# Design review: a minibinder for a PepSY-like beta-lactamase inhibitor

The target was a PepSY-like beta-lactamase inhibitor from Prolixibacteraceae.

Target sequence: MDAKHFFTKLFSANKSTHTPPVVLTRFNQQFEHPLNVEWQKIGDQFEALFYKNELEHIARYAPTGEMTNLKVNLPLEQLPENIEAEAKKHGELMNVIRIENGKILKFELIVRDRQMNRYFLLISHEGEVIEKEKL

Starting binder, the first reference: YEKLKKEFIKFLKENPMAPEIKEYFKKVLKQVDENPKNKKILRRITFVLQRILIRFVKEVAGEAGTEEYQNVRKAFNMILEILYELLK

Folding the sequences together gives this model.
């Protein structure tokens, strides 16, 4: 996929989304009083971007209503010490996302090195670096 | 802020990428410029941009040798630096 196609797809996702009623029902059952809720379609799934407890969340749902993923944008200081120690080997910590599916599974991090290069890191809850990608 | 903003605008003007992509970044910058002290809004913009950049790098990786891919990556990184500065 080239850059133009990526952005065309992105712009289509920003249109009014027809989120299935089963997904909306499940979302409202799972999250009480979400703020600034925005829906978009990502591939065959639906994502709700919302505020809860002063934090940004993304809940991803299959069209069946099953929640497949929950991402929480954490304050940097809430990253567990073992994960933080591993991340700091790669650069200054810039962003923390905790990934859950009933349990904490892993962390998506962004670090920035002294040359101002950014890296995406996917680190397991046990501290293993699963992916590193230059951004 | 104003220095980084001018550098970003210059970068978009001088470096080739599809016009609709340039317009996207200009729209994002406008949203930032309208809300320079609203950290809640700026944090949402930052969060969204980071997620899009991660997807872009993973989904467009086959184009890594193209000038357009590198210019778009650089534009993402430049707007994120603006946001990080405002959020300090």
């Amino acid at each position: 996929m080239d850059a133009k196609h990526f952005f065309t797809k992105l712009f289509s996702a920003n249109k009014s989304t027809h989120t299935p009623p089963v997904v909306l029902t499940r979302f409202n059952q799972q999250f009480e009083h979400p703020l600034n809720v925005e829906w978009q379609k990502i591939g065959d799934q639906f994502e709700a971007l919302f505020y809860k407890n002063e934090l940004e969340h993304i809940a991803r749902y299959a069209p069946t209503g099953e929640m497949t993923n929950l991402k929480v944008n954490l304050p940097l200081e809430q990253l567990p010490e073992n994960i933080e120690a591993e991340a700091k080997k790669h650069g200054e910590l810039m962003n923390v996302i905790r990934i859950e599916n009933g349990k904490i599974l892993k962390f998506e991090l962004i670090v920035r090195d002294r040359q101002m290069n950014r890296y995406f890191l996917l680190i397991s809850h046990e501290g293993e670096v699963i992916e590193k990608e230059k951004l | 802020y104003e220095k980084l903003k001018k550098e970003f605008i210059k970068f978009l003007k001088e470096n080739p990428m599809a016009p609709e992509i340039k317009e996207y970044f200009k729209k994002v910058l406008k949203q930032v410029d309208e809300n320079p002290k609203n950290k809640k809004i700026l944090r949402r913009i930052t969060f969204v941009l980071q997620r899009i950049l991660i997807r872009f790098v993973k989904e467009v990786a086959g184009e890594a040798g193209t000038e357009e891919y590198q210019n778009v990556r650089k534009a993402f990184n430049m707007i994120l630096e603006i946001l990080y500065e405002l959020l300090k």

All structures and binding outcomes here were computed predictions, not measurements.

## I21Y/E63N/E81H

In the starting binder, I21 lay against target A3 and F7, E63 touched target D2, and E81 formed salt bridges with target R112 and R118. After these swaps, the binder was predicted to hold the target about as tightly as the reference, which stayed.

Y21 and N63 added hydrogen bonds to the target backbone, but H81 gave up the salt bridges, and binder F56 and V72 left target F7. Gains and losses may have cancelled.

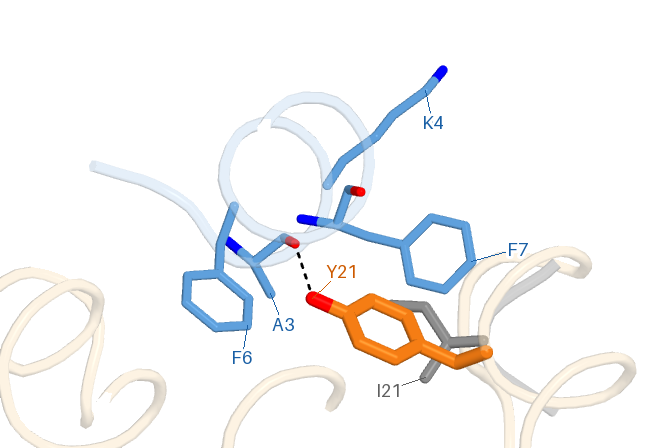
I21Y beside target A3, K4, F6 and F7, with the old side chain gray, the new one orange and target residues blue. In every panel, a dashed line is a polar contact in that particular model; the discussion ignores those that don't recur across predictions.

## E20L/R51K/F76W

Binder E20 paired with target K4 and touched F11, R51 paired with target E47, and F76 rested on target F7. With these swaps, the modelled association seemed to deteriorate, and the candidate was dropped.

L20 traded the salt bridge for packing against target F7, T8 and F11, while K51 and W76 kept their partners. The lost charge pair or the bulkier W76 could have been responsible.

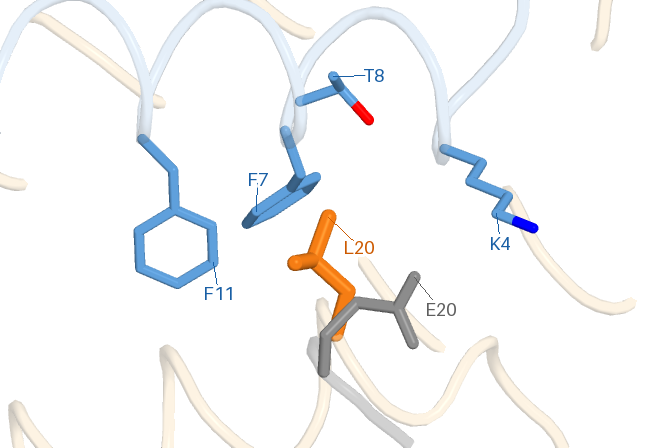
E20L with target K4, F7, T8 and F11.

## Y24F/Q50E/Y69F

Binder Y24 sat against target F7 and F11, Q50 hydrogen-bonded to target N95 and touched I110, and Y69 had no lasting contact. Carrying these swaps, the binder was expected to bind as before, so the reference stood.

F24 and E50 reproduced the old contacts, and F69 stayed off the target. The ring at binder position 24 apparently mattered more than its hydroxyl.

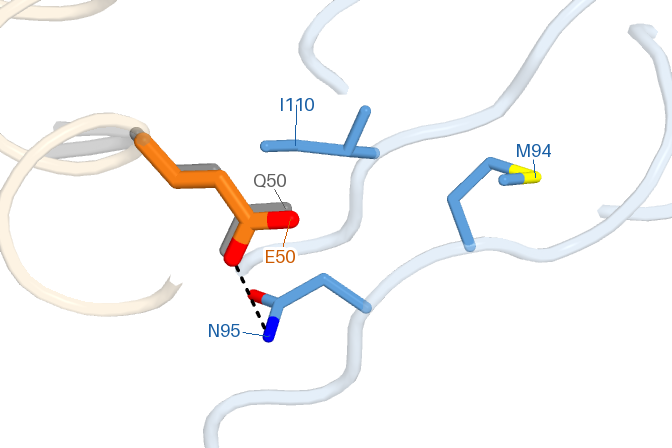
Q50E with target M94, N95 and I110.

## E20K/R51Q

Both swaps replaced salt-bridging binder residues: E20 on helix 2 paired with target K4, and R51 on helix 3 with target E47. Predicted binding improved, and this candidate became the reference.

K20 merely grazed target F11, but Q51 hydrogen-bonded to target K71 and E108, and binder I54 also reached E108. An amide can both donate and accept hydrogen bonds, which plausibly suited these oppositely charged neighbours better than arginine or lysine did. The swaps were not tested separately.

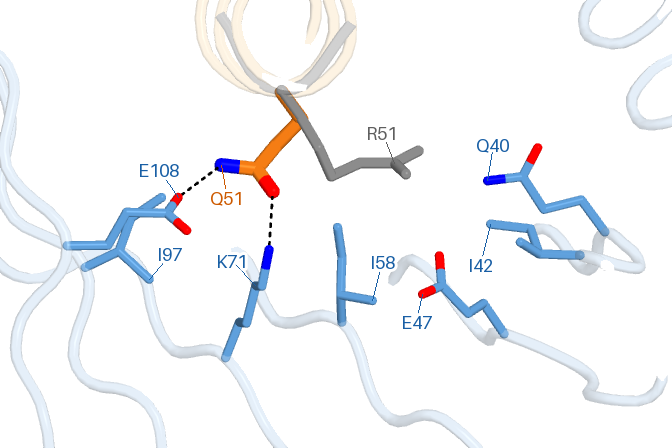
R51Q with target residues including E47, I58, K71 and E108.

## Q50Y/Y84W

Binder Q50 met target N95 and I110, while Y84, late in helix 4, leaned on target M94 and R118. Following the swaps, computed binding was enhanced, and the candidate took over as reference.

Y50 lost the hydrogen bond to target N95 but still covered N95 and I110, and now both touched and hydrogen-bonded to R118. W84 settled on target L76 and M94. The larger rings probably buried more nonpolar surface, though their shares of the gain were unresolved.

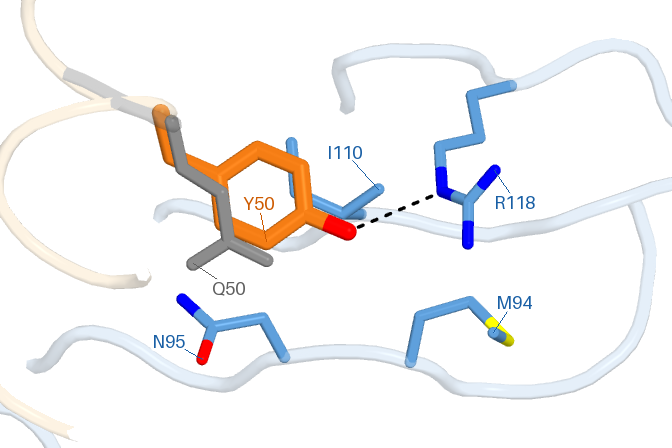
Q50Y with target M94, N95, I110 and R118.

## L80W/W84D

On binder helix 4, L80 only brushed target R118, and W84 covered target L76 and M94. Against the reference, this candidate lost on predicted affinity and was set aside.

W80 reached target R118 and L135, and D84 formed salt bridges with target R112 and R118. However, the L76 and M94 contacts disappeared, and binder Y50 no longer packed against R118. Charge pairs, which must compete with water, may have been a poor exchange for that packing.

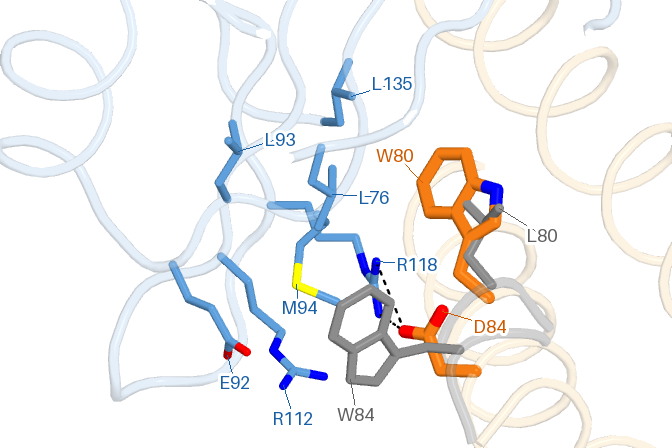
W84D and L80W with target residues including L76, M94, R112, R118 and L135.

## Y24F/D33E/L53R

Binder Y24 contacted target F7 and F11, D33 had no regular partner, and L53 touched target L135. After the swaps, the modelled grip on the target was about as tight, leaving the reference unchanged.

F24 added target L10, and E33 remained uninvolved. R53 hydrogen-bonded to the backbone of target L135, but binder N77 lost its own bond there. R53 also brought positive charge near target R118, possibly offsetting any benefit.

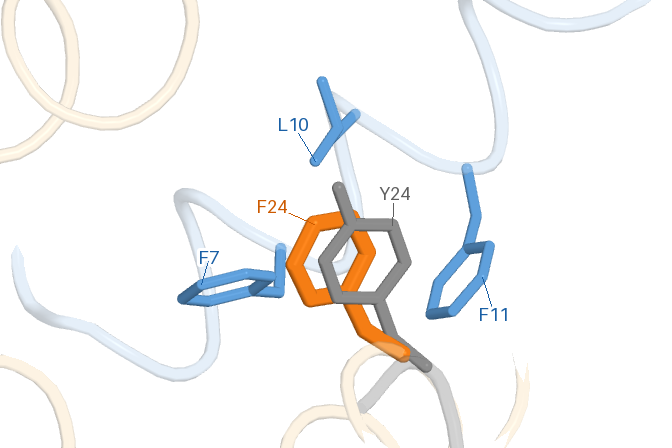
Y24F with target F7, L10 and F11.

## K20E/Y24F/L80F

Binder K20 hardly reached target F11, Y24 lay on target F7 and F11, and L80 skimmed target R118. With these swaps, the predicted association seemed to hold, and the reference was kept.

E20 recovered its salt bridge to target K4, F24 kept the same partners, and F80 packed against target R118. Reversing the charge at binder position 20 made no evident difference here, hinting that R51Q had supplied the gain of E20K/R51Q.

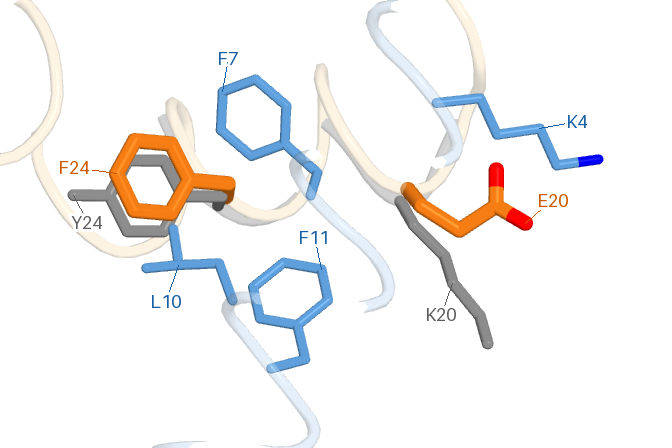
Y24F and K20E with target K4, F7, L10 and F11.

## A18Q/V72M/W84M

A18, in a binder loop, grazed target K4, while V72 touched target F7 and W84 spanned target L76 and M94. With these swaps in place, the binder was expected to bind less readily, and none was retained.

Q18 met target K4, M72 added target A3, and M84 exchanged target L76 for R112. Meanwhile binder I21 left target A3, and Y24 left target F7. The longer M72 may have displaced its neighbours, or methionine may have covered less than W84.

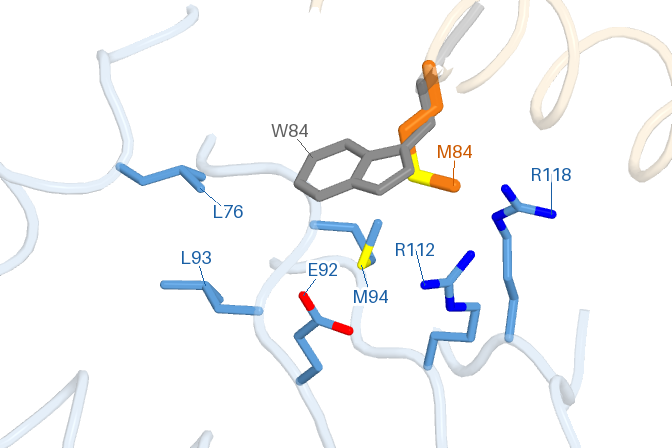
W84M with target residues including L76, M94 and R112.

## D33E/E59V/L80F

Binder D33 made no persistent contact, E59 on helix 3 lay against target M1 and F6, and L80 scarcely met target R118. Computed binding improved, making this candidate the reference.

E33 stayed clear, V59 kept target M1 and F6, and F80 rested on target R118. Valine plausibly suited its nonpolar partners better than a carboxylate. D33E and L80F had each appeared in a tied candidate, which pointed toward E59V without isolating it.

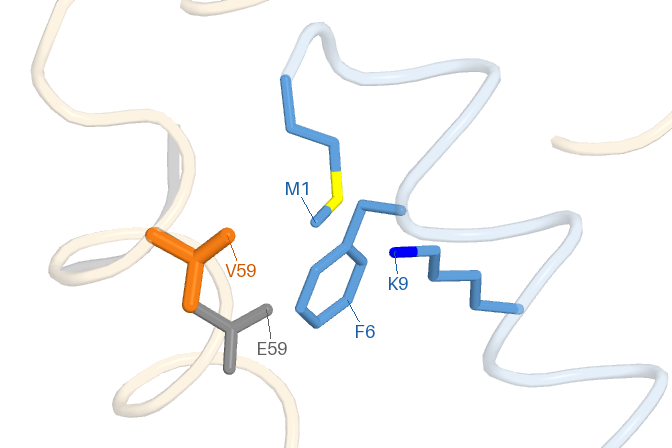
E59V with target M1, F6 and K9.

## V48F/F56L

On binder helix 3, V48 touched target L49, and F56 nestled among target A3, F6 and F7. Following these swaps, predicted binding was reduced, so the reference remained.

F48, though larger, nearly lost target L49. L56 kept its partners, but binder I21, Y24 and V60 lost target A3, F7 and F6, respectively. Either size change could have unsettled the fit around this target helix.

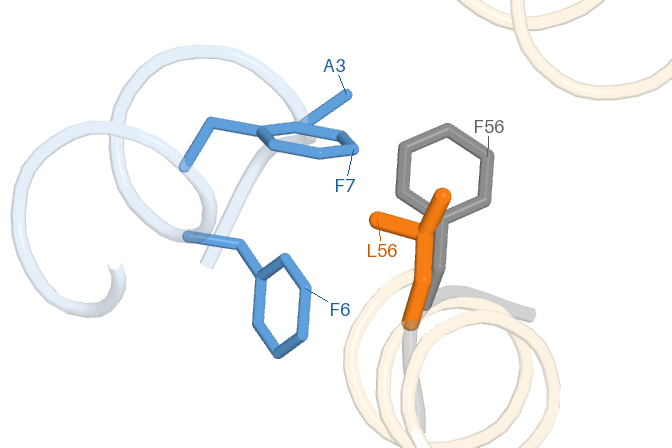
F56L with target A3, F6 and F7.

## Q51N/W84Y

Binder Q51 linked target K71 and E108, and W84 lay over target L76 and M94. Compared with the reference, the candidate lost on modelled affinity and was discarded.

N51, a methylene shorter, bonded only to target K71. Y84 kept target M94 and hydrogen-bonded to E92, but missed L76. Both replacements apparently lacked the reach of the residues they replaced.

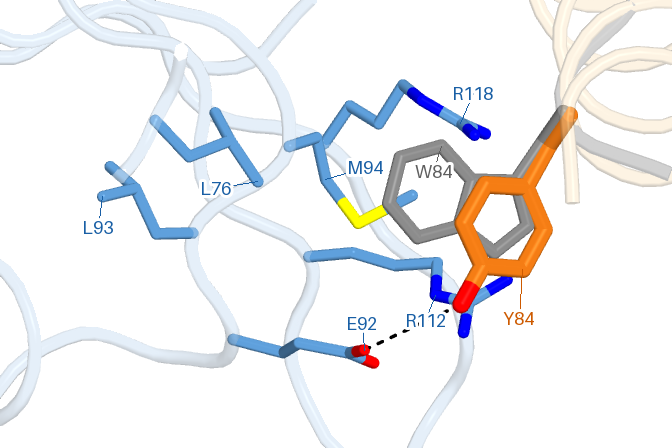
W84Y with target residues including L76, E92 and M94.

## I52Y/E81Q

Binder I52 fitted against target F6 and L10, and E81 paired with target R112 and R118. After these swaps, the binder was predicted to hold on far more loosely, and neither was kept.

Y52 lost target F6, Q81 lost the salt bridges, and binder Y50 detached from target R118. The earlier candidate with E81H had shed the same bridges and tied. Tyrosine may therefore have fitted badly at position 52, or E81 may have mattered more once Y50 shared R118.

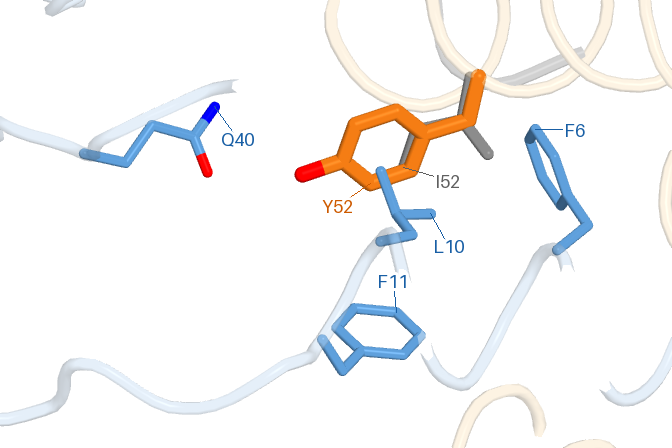
I52Y with target F6, L10, F11 and Q40.

## K40W/F56V/W84L

Binder K40 leaned on target Y51, F56 on target A3, F6 and F7, and W84 on target L76 and M94. With these swaps, the computed association seemed to deteriorate, and the reference stood.

W40 added target N36, but V56 and L84 were left with only glancing contacts. Smaller aliphatic side chains probably could not fill the space the rings had occupied.

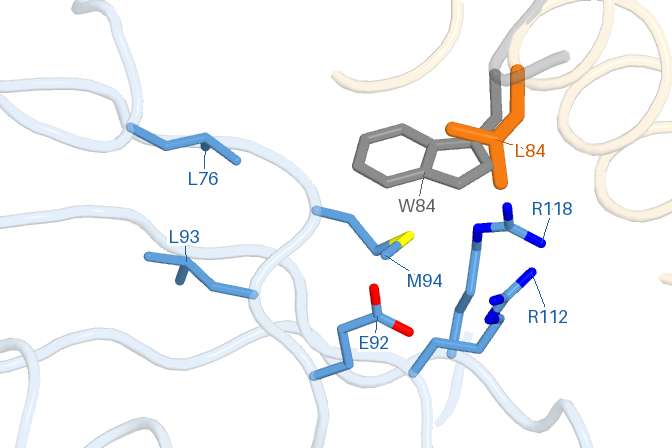
W84L with target residues including L76, M94, R112 and R118.

## R43K/V72L

Binder R43 made marginal contact with target N73, and V72 on helix 4 met target F7. Bearing these swaps, the binder was expected to bind less readily, and the candidate went no further.

Both new residues kept their partners, yet binder I21 again left target A3, and Y24 left target F7. This echoed the candidate with V72M, suggesting that larger side chains crowded this spot, although V48F/F56L had lost those contacts too.

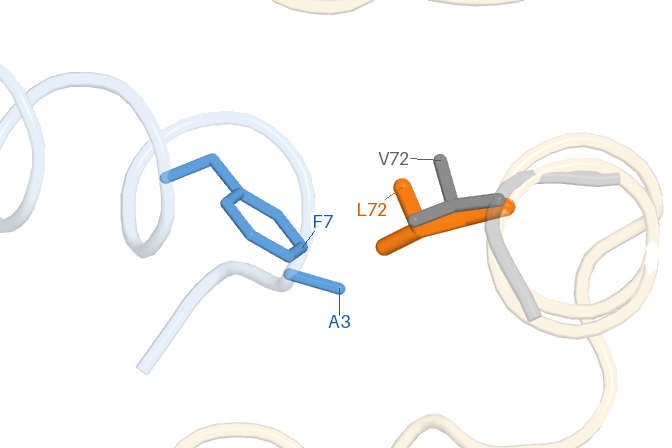
V72L with target A3 and F7.

## V57L/W84M

Binder V57 touched target L135, and W84 covered target L76 and M94. Predicted binding deteriorated sharply, and the swaps were rejected.

L57 kept target L135, and M84 again traded target L76 for R112. Further away, binder I52 and R55 lost target F6, and I21 lost target A3. The earlier candidate with W84M had fallen less, so L57 may have shifted helix 3, but the local contacts did not explain so large a drop.

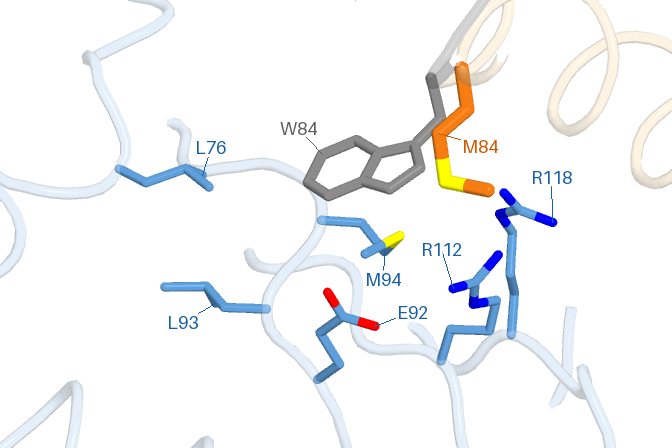
W84M with target residues including L76, M94 and R112.

## The final design

The best design was the D33E/E59V/L80F candidate, which carried E20K/D33E/Q50Y/R51Q/E59V/L80F/Y84W relative to the start. Its predicted binding was far better than the starting binder's, and its interface was modelled with confidence.

Final sequence: YEKLKKEFIKFLKENPMAPKIKEYFKKVLKQVEENPKNKKILRRITFVLYQILIRFVKVVAGEAGTEEYQNVRKAFNMIFEILWELLK

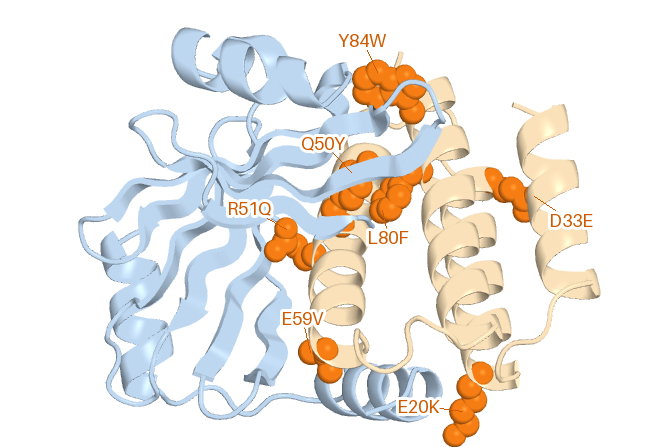
The final complex, with the target pale blue, the binder pale orange and side chains that differ from the start as orange spheres.

## What the target wants from a binder

The predictions favored closely fitted, largely nonpolar side chains around target M1, A3, F6, F7, L10 and F11. Binder I21, I52, F56, V59, V60, V72 and F76 served there, along with either tyrosine or phenylalanine at 24.

Across the target's strands, they favored glutamine at binder position 51 to link target K71 and E108, tyrosine at 50 to span target N95, I110 and R118, and tryptophan at 84 to cover target L76 and M94. Binder F80 and E81 completed the contacts around target R112 and R118. Binder F47 packed broadly around target L49 and I58, R44 paired with target E38 and E56, and K58 with target E131, but these were never varied.

The predictions disfavored candidates that shrank binder F56, Q51 or W84, or enlarged V48, I52, V57 or V72. Because swaps always came in groups, these were trends rather than single-residue rules. Added salt bridges or hydrogen bonds generally did not pay when established packing was lost.